# Fitting a minibinder to sulfide:quinone oxidoreductase

The binder covers a patch of sulfide:quinone oxidoreductase from Pseudomonadota formed by a glycine-rich loop, a polar loop carrying arginine and threonine, and a partly hydrophobic stretch leading into the last helix of the sequence shown.

Target sequence: MDIRPLDEALSASPQIAPEDLPAIAAQGFRSVISNRPDGEEPGQPSAEDLRQAAEAAGLAFAHVPVVGGAISDQDVADFREALANLPQPVFGFCRTGTRTTTLWALANAGAQTPENLIARAKSAGYDLGALRPRLEGAAS

Starting binder, a helical protein of 88 residues: MSEREKEVKKLLEKLKKEENDKKVVKIVIEIQKKKYFKELAEVLVKKYPKYKEFLEKLRNEGKEEKYKDGLEVLLAQFVYERKQRAKR

Here is the predicted structure of the unmutated complex.
Amino acid sequence: MDIRPLDEALSASPQIAPEDLPAIAAQGFRSVISNRPDGEEPGQPSAEDLRQAAEAAGLAFAHVPVVGGAISDQDVADFREALANLPQPVFGFCRTGTRTTTLWALANAGAQTPENLIARAKSAGYDLGALRPRLEGAAS
Amino acid sequence: MSEREKEVKKLLEKLKKEENDKKVVKIVIEIQKKKYFKELAEVLVKKYPKYKEFLEKLRNEGKEEKYKDGLEVLLAQFVYERKQRAKR
């Protein structure tokens, strides 16, 4: 597993498989959130299969799918609401973790500076520099 | 040339000429879904020079997956800007 902490509440990750959920629970996570739409690639586990595996491991599960190059303000609001309803810490994933990290930054833009959000994402291995104007707009 | 490649080539040519923000957004999203990331990035750099530095930085890192992820982040900004402008 490739776990990339963003803050105390949320970690990002690349795509997982149903057999990963017991280990995720053993790491102390209480919830899983997927930001990946079903059917993006052949052999991709469905959100329903992952939900069943998560629940069998005692984890709450939410599916907030987004298209990475088309993340709307409504997508950010839906993500924020889902996180508010999930017990922490939350394990988030998409294909590489980039969409989860982008949603996290946009959801937190009012609480942290764009500079801090970009720096924390970079420490987790995600470059959000191109998103700075949108993060600045969301912070005002 | 496959049917998918022919379709993407037509979309790329339309993108070069298109000035309407809503149509640009639709074309960009369609090309992204077909995963022709390098071809899309080349058109965007030429048409919108302000993204050139960012995209060249990603290319110089040399990792294909990092390039795709970086383009995805750039598109999240690019598409949002055009959608906001189209709402006027």
């Amino acid at each position: 597993m490739d776990i990339r902490p963003l803050d105390e509440a949320l970690s990002a990750s690349p795509q997982i498989a149903p057999e990963d959920l017991p280990a995720i629970a053993a790491q102390g996570f209480r919830s899983v959130i997927s930001n990946r739409p079903d059917g993006e690639e052949p052999g991709q586990p469905s959100a329903e299969d992952l939900r069943q595996a998560a629940e069998a491991a005692g984890l709450a599960f939410a599916h907030v799918p987004v298209v990475g190059g088309a993340i709307s303000d409504q997508d950010v609001a839906d993500f924020r609401e889902a996180l508010a309803n999930l017990p922490q810490p939350v394990f988030g994933f998409c294909r590489t973790g980039t969409r989860t990290t982008t949603l996290w930054a946009l959801a937190n833009a009012g609480a942290q500076t764009p500079e801090n959000l970009i720096a924390r994402a970079k420490s987790a291995g995600y470059d959000l520099g191109a998103l700075r104007p949108r993060l600045e707009g969301a912070a005002s | 040339m496959s049917e998918r490649e022919k379709e993407v080539k037509k979309l790329l040519e339309k993108l070069k000429k298109e000035e309407n923000d809503k149509k640009v957004v639709k074309i960009v999203i369609e090309i992204q879904k077909k995963k022709y990331f390098k071809e899309l990035a080349e058109v965007l750099v030429k048409k919108y020079p302000k993204y050139k530095e960012f995209l060249e930085k990603l290319r110089n890192e040399g990792k294909e997956e990092k390039y795709k992820d970086g383009l995805e982040v750039l598109l999240a900004q690019f598409v949002y800007e055009r959608k906001q402008r189209a709402k006027r």

All structures and outcomes here come from computational prediction and scoring of the interface, with nothing measured experimentally. Each candidate adds mutations to the baseline, the best design so far. Mutations always belong to the binder, and target residues are identified as such.

## The main contact helix and its neighbours

What happens with Val73Phe/Ala76Val, in the middle of the binder's fifth helix? Val73 rests against target Leu128, and the Ala76 backbone hydrogen-bonds to target Arg134. The candidate scores far below the baseline and cannot be placed reliably on the target. Phenylalanine may be too bulky here, although its effect cannot be separated from the valine's.

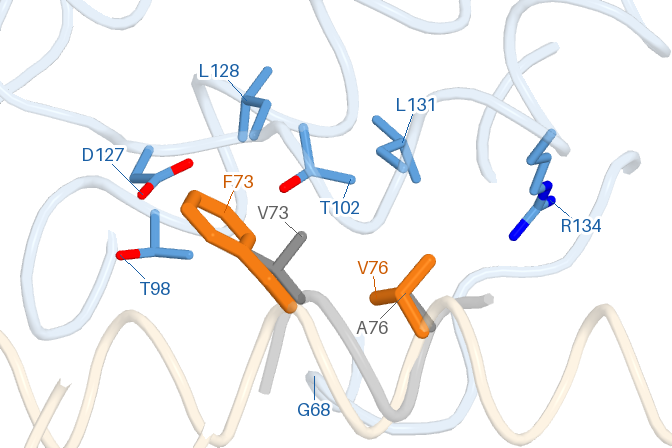
Val73Phe/Ala76Val is shown with old side chains in gray, new ones in orange, and target residues, including Leu128 and Arg134, in blue. Here and below, any dashes link polar atoms that lie close in one sampled model; the discussion ignores those that don't recur across predictions.

How does Lys23Glu/Val25Lys fare in the second helix? Neither original residue has a steady target contact. This candidate is predicted to bind better and becomes the baseline. Lys25 lies against target Val67 and forms a salt bridge with target Asp75, while Glu23 makes no steady contact. Binder Val28 settles onto the glycine-rich loop as binder Ile29, Gln32 and Lys35 lose contacts. The new charge pair plausibly favors this shifted pose.

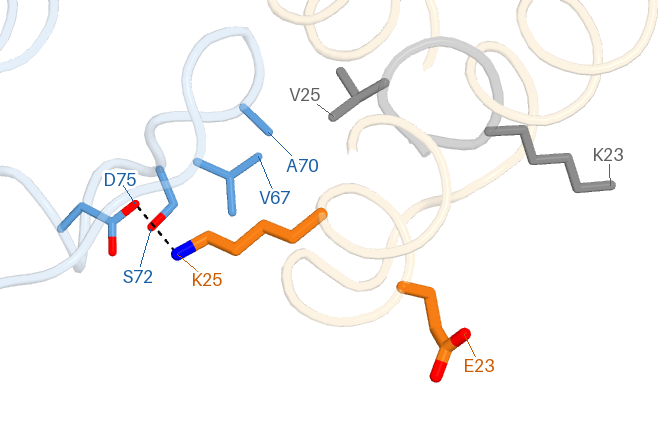
Lys23Glu/Val25Lys appears with target Val67, Ala70, Ser72 and Asp75, the old binder laid onto the new pose.

What does Ala76Leu/Tyr80Trp do to the fifth helix? Ala76 touches target Gly69, and Tyr80 covers target Pro133 and Arg134. The candidate scores level with the baseline, which stays. Leu76 reaches further, to target Ala70, Ile71 and Leu131, and Trp80 keeps the tyrosine's partners. Binder Val73 loses target Leu128 and Ala130, however, so the gains may be cancelled nearby.

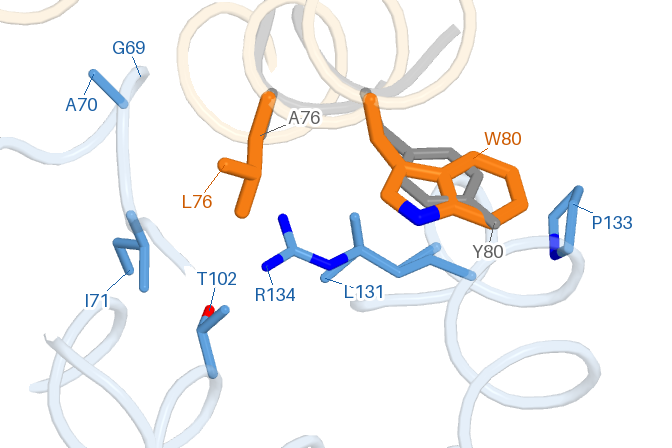
Ala76Leu/Tyr80Trp is drawn with target Gly69, Ile71, Leu131, Pro133 and Arg134.

What comes of Gln32Ala/Ala41Met/Leu75Met? Gln32 grazes target Val67, Leu75 grazes target Gly69, and Ala41, in the third helix, has no steady partner. Predicted binding is far worse, with no dependable bound structure. Such faint original contacts do not explain the loss.

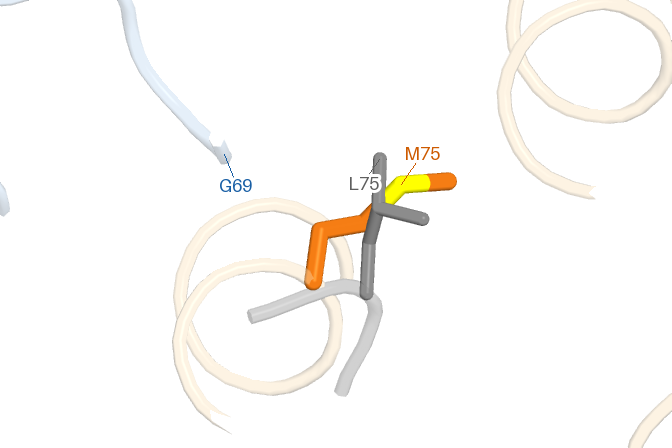
Leu75Met is shown beside target Gly69.

How does the design respond to Phe54Arg/Ala76Ser? Phe54, in the fourth helix, leans on target Asp127, and Ala76 on target Gly69. The result scores above the baseline, so both mutations carry forward. Arg54 forms a salt bridge with target Asp127 and Ser76 keeps its loop contact, though binder Val73 loses target Leu131. A positive side chain probably suits the aspartate better than a phenyl ring, but neither mutation is tested alone.

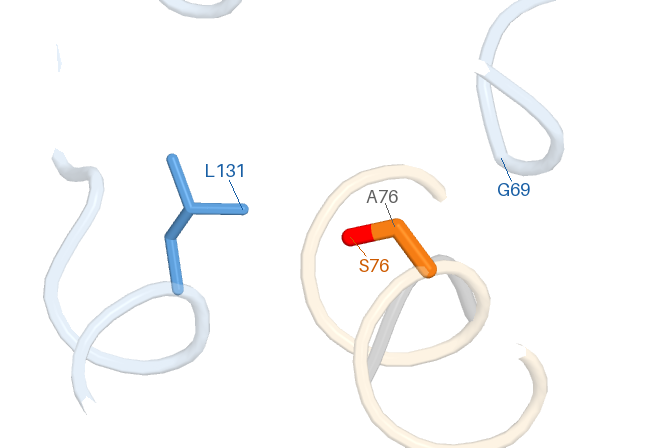
Ala76Ser is drawn with target Gly69 and Leu131.

## The polar loop and the glycine-rich loop

What follows from Val24Ala/Asp69Leu? Val24 only brushes target Ala70, whereas Asp69, in the fifth helix, forms a salt bridge with target Arg95 and hydrogen bonds with target Thr96 and Thr98. The candidate is predicted to bind far worse. Ala24 has no steady contact, and Leu69 merely rests on target Thr96. Leucine cannot replace the carboxylate's polar bonds, and new contacts around the glycine-rich loop apparently fail to compensate.

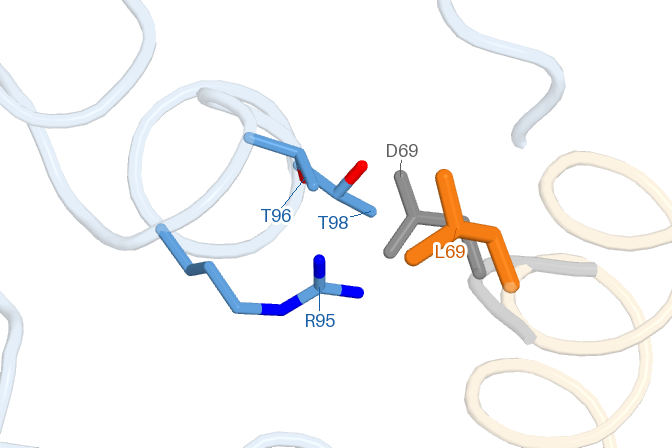
Asp69Leu appears with target Arg95, Thr96 and Thr98.

Where does Val28Lys/Tyr51Leu/Lys68Glu lead? Val28 sits on target Val67, Gly69 and Ala70. Tyr51, in the fourth helix, touches target Ala130 and hydrogen-bonds to the backbone of target Gly129, while Lys68 skims target Arg95. The design falls far below the baseline, and no convincing complex emerges. Putting a charge into a close nonpolar contact may contribute, as may removing the tyrosine's hydrogen bond.

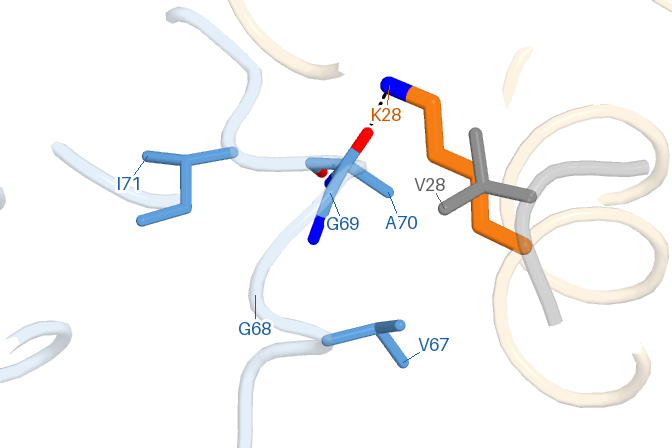
Val28Lys is shown against target residues Val67 through Ile71.

What about Lys25Arg/Asp69Glu, which preserves both charges? Lys25 pairs with target Asp75, and Asp69 with target Arg95 and the nearby threonines. This candidate scores far below the baseline. Both salt bridges disappear, although Arg25 still touches target Val67 and Glu69 still hydrogen-bonds to target Thr96 and Thr98. Side-chain length and shape seem to matter as well as charge.

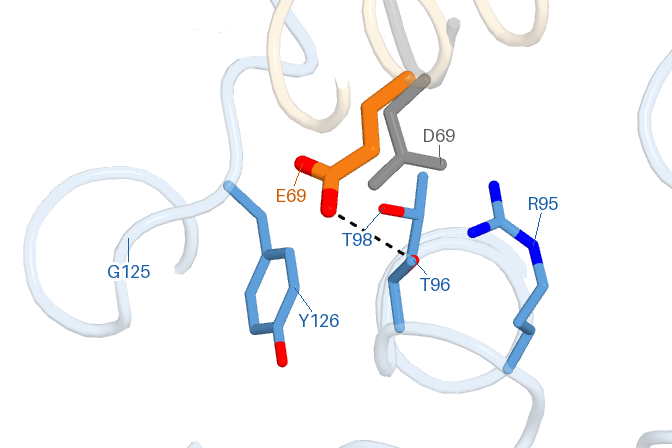
Asp69Glu is drawn with target Arg95, Thr96, Thr98 and Tyr126.

How does Val28Ile/Glu65Pro/Glu72Asp compare? Val28 lies on the glycine-rich loop, Glu65 forms a salt bridge with target Arg95, and Glu72 touches target Gly68. The prediction is for much worse binding, and the binder's position becomes uncertain. Proline removes a charge and could disturb the fifth helix, though either other mutation may share the blame.

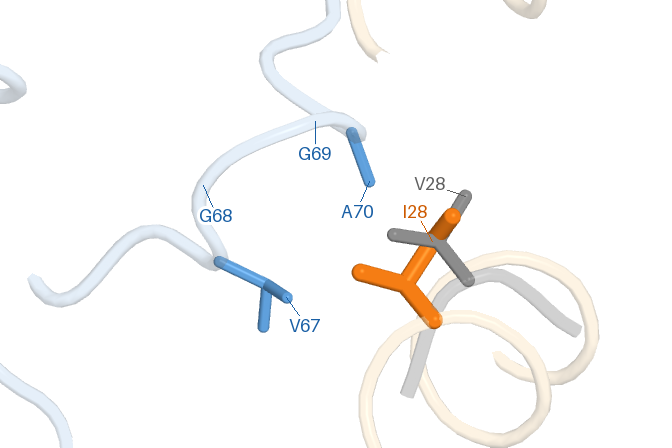
Val28Ile appears beside target Val67, Gly68, Gly69 and Ala70.

What is the effect of the aromatic pair Gln32Tyr/Leu75Phe? Gln32 hydrogen-bonds to the backbone of target Gly68, and Leu75 just reaches target Gly69. The pair scores far below the baseline. Both rings lie on the loop and Tyr32 keeps the hydrogen bond, but binder Lys25 loses target Val67 and Asp75, and binder Asp21 loses target Ser72. The added bulk may shift the second helix away from more useful contacts.

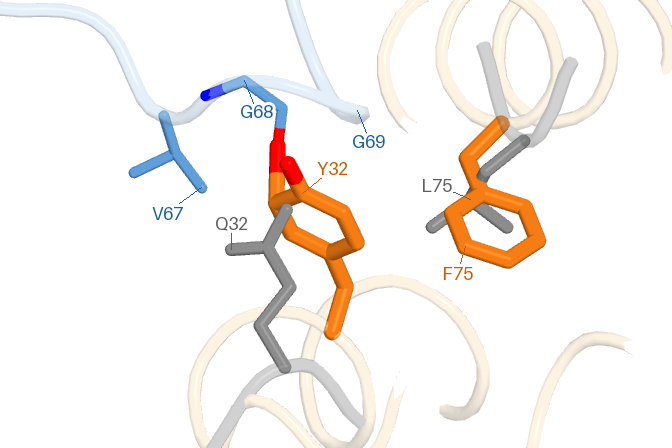
Gln32Tyr/Leu75Phe is shown with target Val67, Gly68 and Gly69.

What does Lys66Tyr/Val79Gln bring to the fifth helix? Lys66 has no steady partner, and Val79 lightly touches target Gly69. Predicted binding is essentially unchanged, and the baseline is kept. Tyr66 hydrogen-bonds to target Arg4 and meets target Thr96 and Tyr126, while Gln79 bonds to the backbone of target Gly69. These gains may be offset as binder Glu65 nears the like-charged target Glu41 and binder Ser76 loses its loop contact.

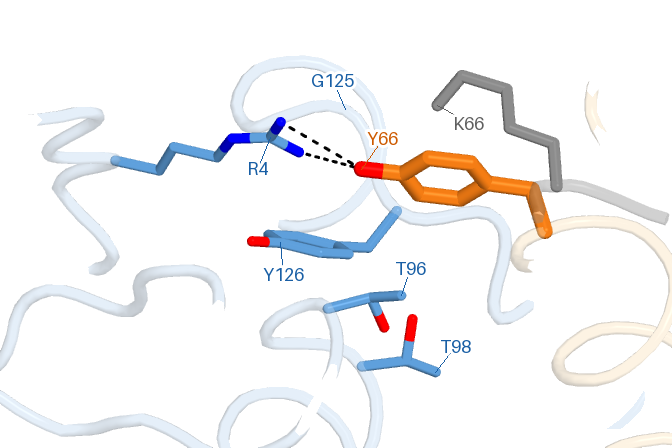
Lys66Tyr is drawn with target Arg4, Thr96 and Tyr126.

How does Lys25Tyr/Val28Leu/Asp69Tyr turn out? The original residues hold target Asp75, the glycine-rich loop and the polar loop, respectively. The candidate is predicted to bind far worse, and its placement is unreliable. Tyrosines cannot reproduce either salt bridge, which probably costs the binder anchors on separate helices.

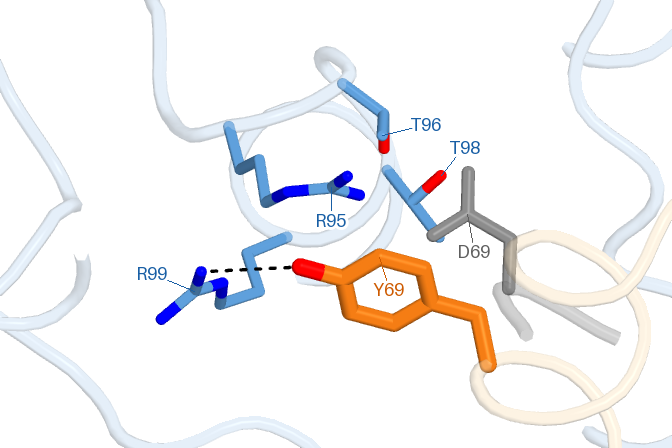
Asp69Tyr appears among target Arg95, Thr96, Thr98 and Arg99.

What happens when Glu65Trp/Lys68Glu/Leu75Lys rearranges the fifth helix's charges? Glu65 pairs with target Arg95, which Lys68 only skims, and Leu75 brushes target Gly69. The result lands far below the baseline, without a trustworthy pose. Losing the acid at position 65 is one possible cause, and adding an acid at 68 does not rescue this combination.

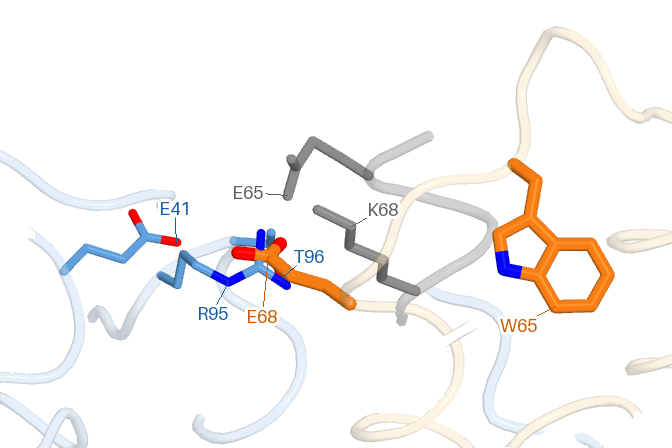
Glu65Trp/Lys68Glu is laid onto the earlier design's pose beside target Glu41, Arg95 and Thr96.

And Lys25Tyr/Val28Asn, confined to the second helix? Both original residues touch target Val67, with Lys25 also reaching target Asp75 and Val28 target Gly69 and Ala70. Binding is predicted to be far worse, and no clear docking position is found. Binder Asp69 is unchanged here, suggesting that the second helix's charge pair or nonpolar fit matters in its own right.

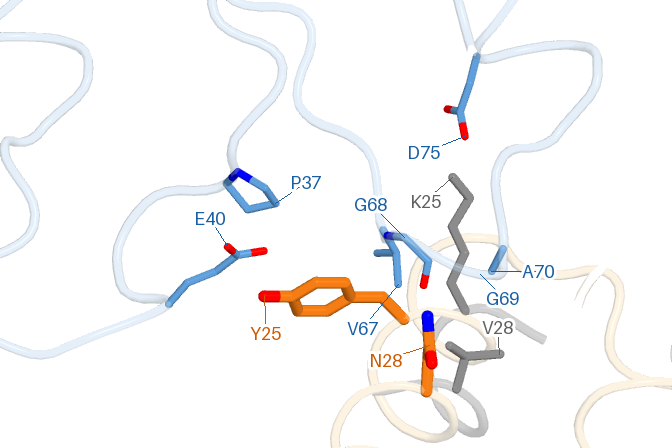
Lys25Tyr/Val28Asn is laid onto the earlier design's pose near target Val67, Ala70 and Asp75.

## Along the fifth helix and the target's last helix

How does Lys66Asn/Tyr80His perform? Lys66 lacks a steady contact, while Tyr80 spans target Pro133 and Arg134. The candidate scores far below the baseline. Asn66 finds no partner either, and His80 touches and hydrogen-bonds to target Arg134 but loses the proline. A larger ring may cover this surface better, though that modest contact change does not fully explain the drop.

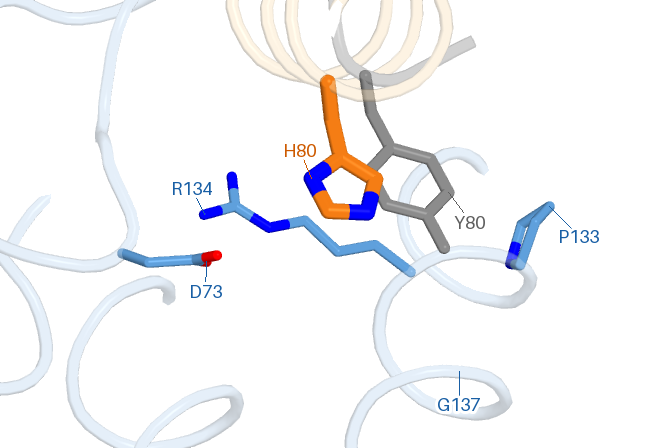
Tyr80His is shown with target Asp73, Pro133, Arg134 and Gly137.

What results from Val28Thr/Glu72Lys? Val28 meets target Val67, Gly69 and Ala70, and Glu72 rests on target Gly68. This design is predicted to bind much worse. Thr28 retains the valine's partners, but Lys72 hardly reaches the loop, and binder Asp69 loses its salt bridge to target Arg95. The charge reversal may upset that nearby pairing, although threonine's polarity could also carry a cost.

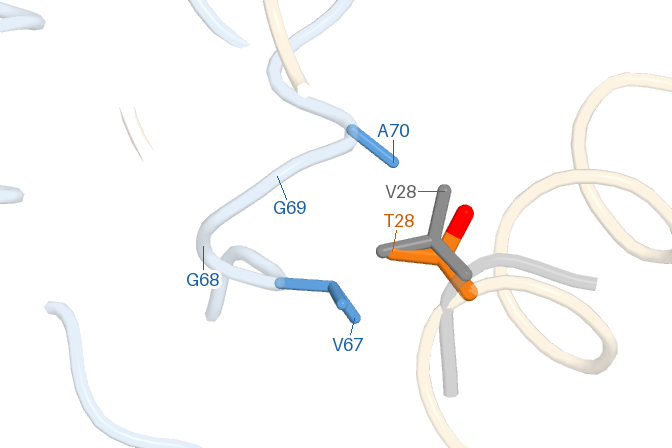
Val28Thr is drawn against target residues Val67 through Ala70.

What about Asn20Ser/Lys68Arg/Val79Ile? Asn20 lies in a loop without steady target contact, while Lys68 and Val79 just graze target Arg95 and Gly69, respectively. The candidate scores above the baseline and replaces it. Arg68 forms a salt bridge with target Glu41 despite lying near the positive target Arg95, while Ser20 and Ile79 add no contacts. Binder Glu65 gains target Thr96, and binder Val28 loses target Gly69. Arginine's reach to the acid is the likeliest benefit, though it is not isolated.

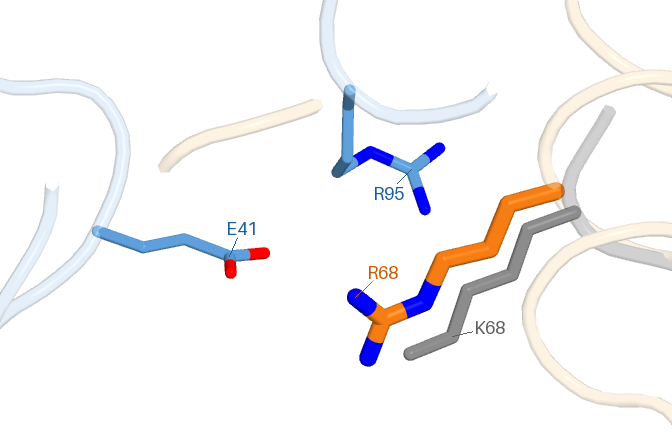
Lys68Arg appears with target Glu41 and Arg95.

How does Arg54Gly/Val73Ile measure up? Arg54 pairs with target Asp127, and Val73 touches target Leu128 and Ala130. The candidate scores about the same as the baseline and is not adopted. Gly54 has no steady contact, while Ile73 adds target Thr98 and Leu131. Fuller packing may balance the lost salt bridge, or both changes may matter little.

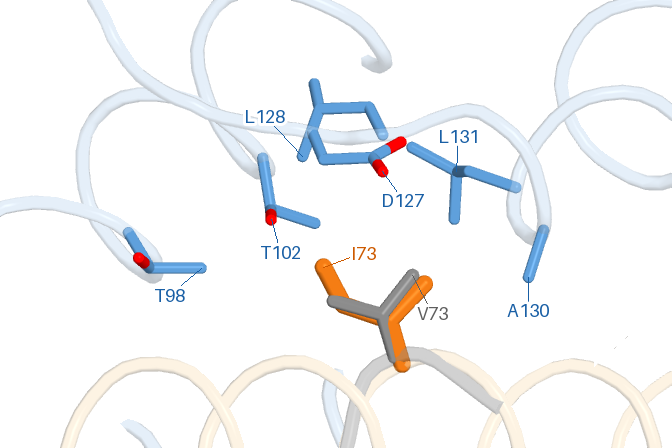
Val73Ile is shown among target Thr98, Leu128, Ala130 and Leu131.

What comes of Arg54Tyr/Gln77Ile/Tyr80Asp? Arg54 holds its salt bridge to target Asp127, Gln77 touches target Pro133, and Tyr80 covers target Pro133 and Arg134. The candidate is predicted to bind worse. Tyr54 hydrogen-bonds to the backbone of target Asp127, Ile77 spreads over the target's last helix, and Asp80 forms a salt bridge with target Arg134. Losing the ring at 80, the charge at 54 or binder Val73's contact with target Leu128 may outweigh these additions.

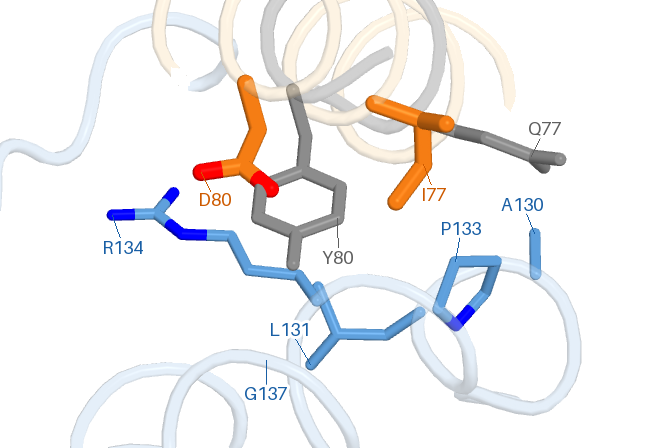
Gln77Ile/Tyr80Asp is drawn with target Ala130, Leu131, Pro133 and Arg134.

## The interface as a whole

The best design combines Lys23Glu/Val25Lys, Phe54Arg/Ala76Ser and Asn20Ser/Lys68Arg/Val79Ile, and is predicted to bind far better than the start.

Final sequence: MSEREKEVKKLLEKLKKEESDKEVKKIVIEIQKKKYFKELAEVLVKKYPKYKERLEKLRNEGKEEKYRDGLEVLLSQFIYERKQRAKR

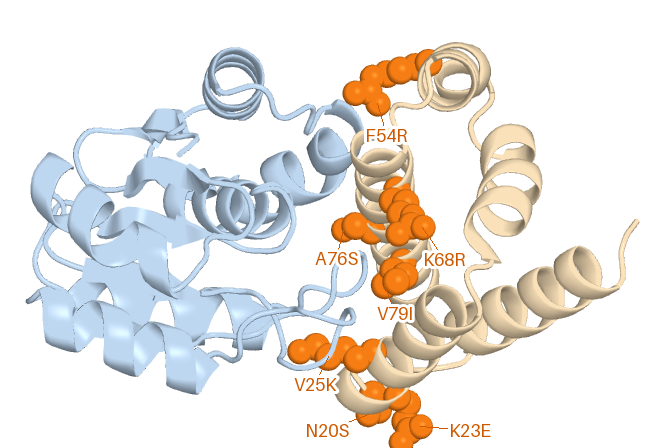
The final complex shows the target in pale blue and the binder in pale orange, with side chains that differ from the start as orange spheres.

The predictions favor well-placed charges around a close fit of modest side chains. Each adopted candidate adds a salt bridge: binder Lys25 to target Asp75, binder Arg54 to target Asp127, and binder Arg68 to target Glu41. Of these, Arg54 appears dispensable, at least alongside Ile73. At the polar loop, the favored binder keeps Glu65 and the short carboxylate of Asp69 facing target Arg95, Thr96 and Thr98.

Elsewhere on the binder, the predictions favor a compact, nonpolar Val28 with Gln32 and Glu72 along the glycine-rich loop, valine or isoleucine at 73, and tyrosine or tryptophan at 80 over target Pro133 and Arg134. Because mutations come in groups, these individual preferences remain inferences. They argue against replacing Asp69, even with glutamate, putting polar side chains at 28, reversing the charge at 72, or adding bulk that gains contacts at the expense of existing salt bridges.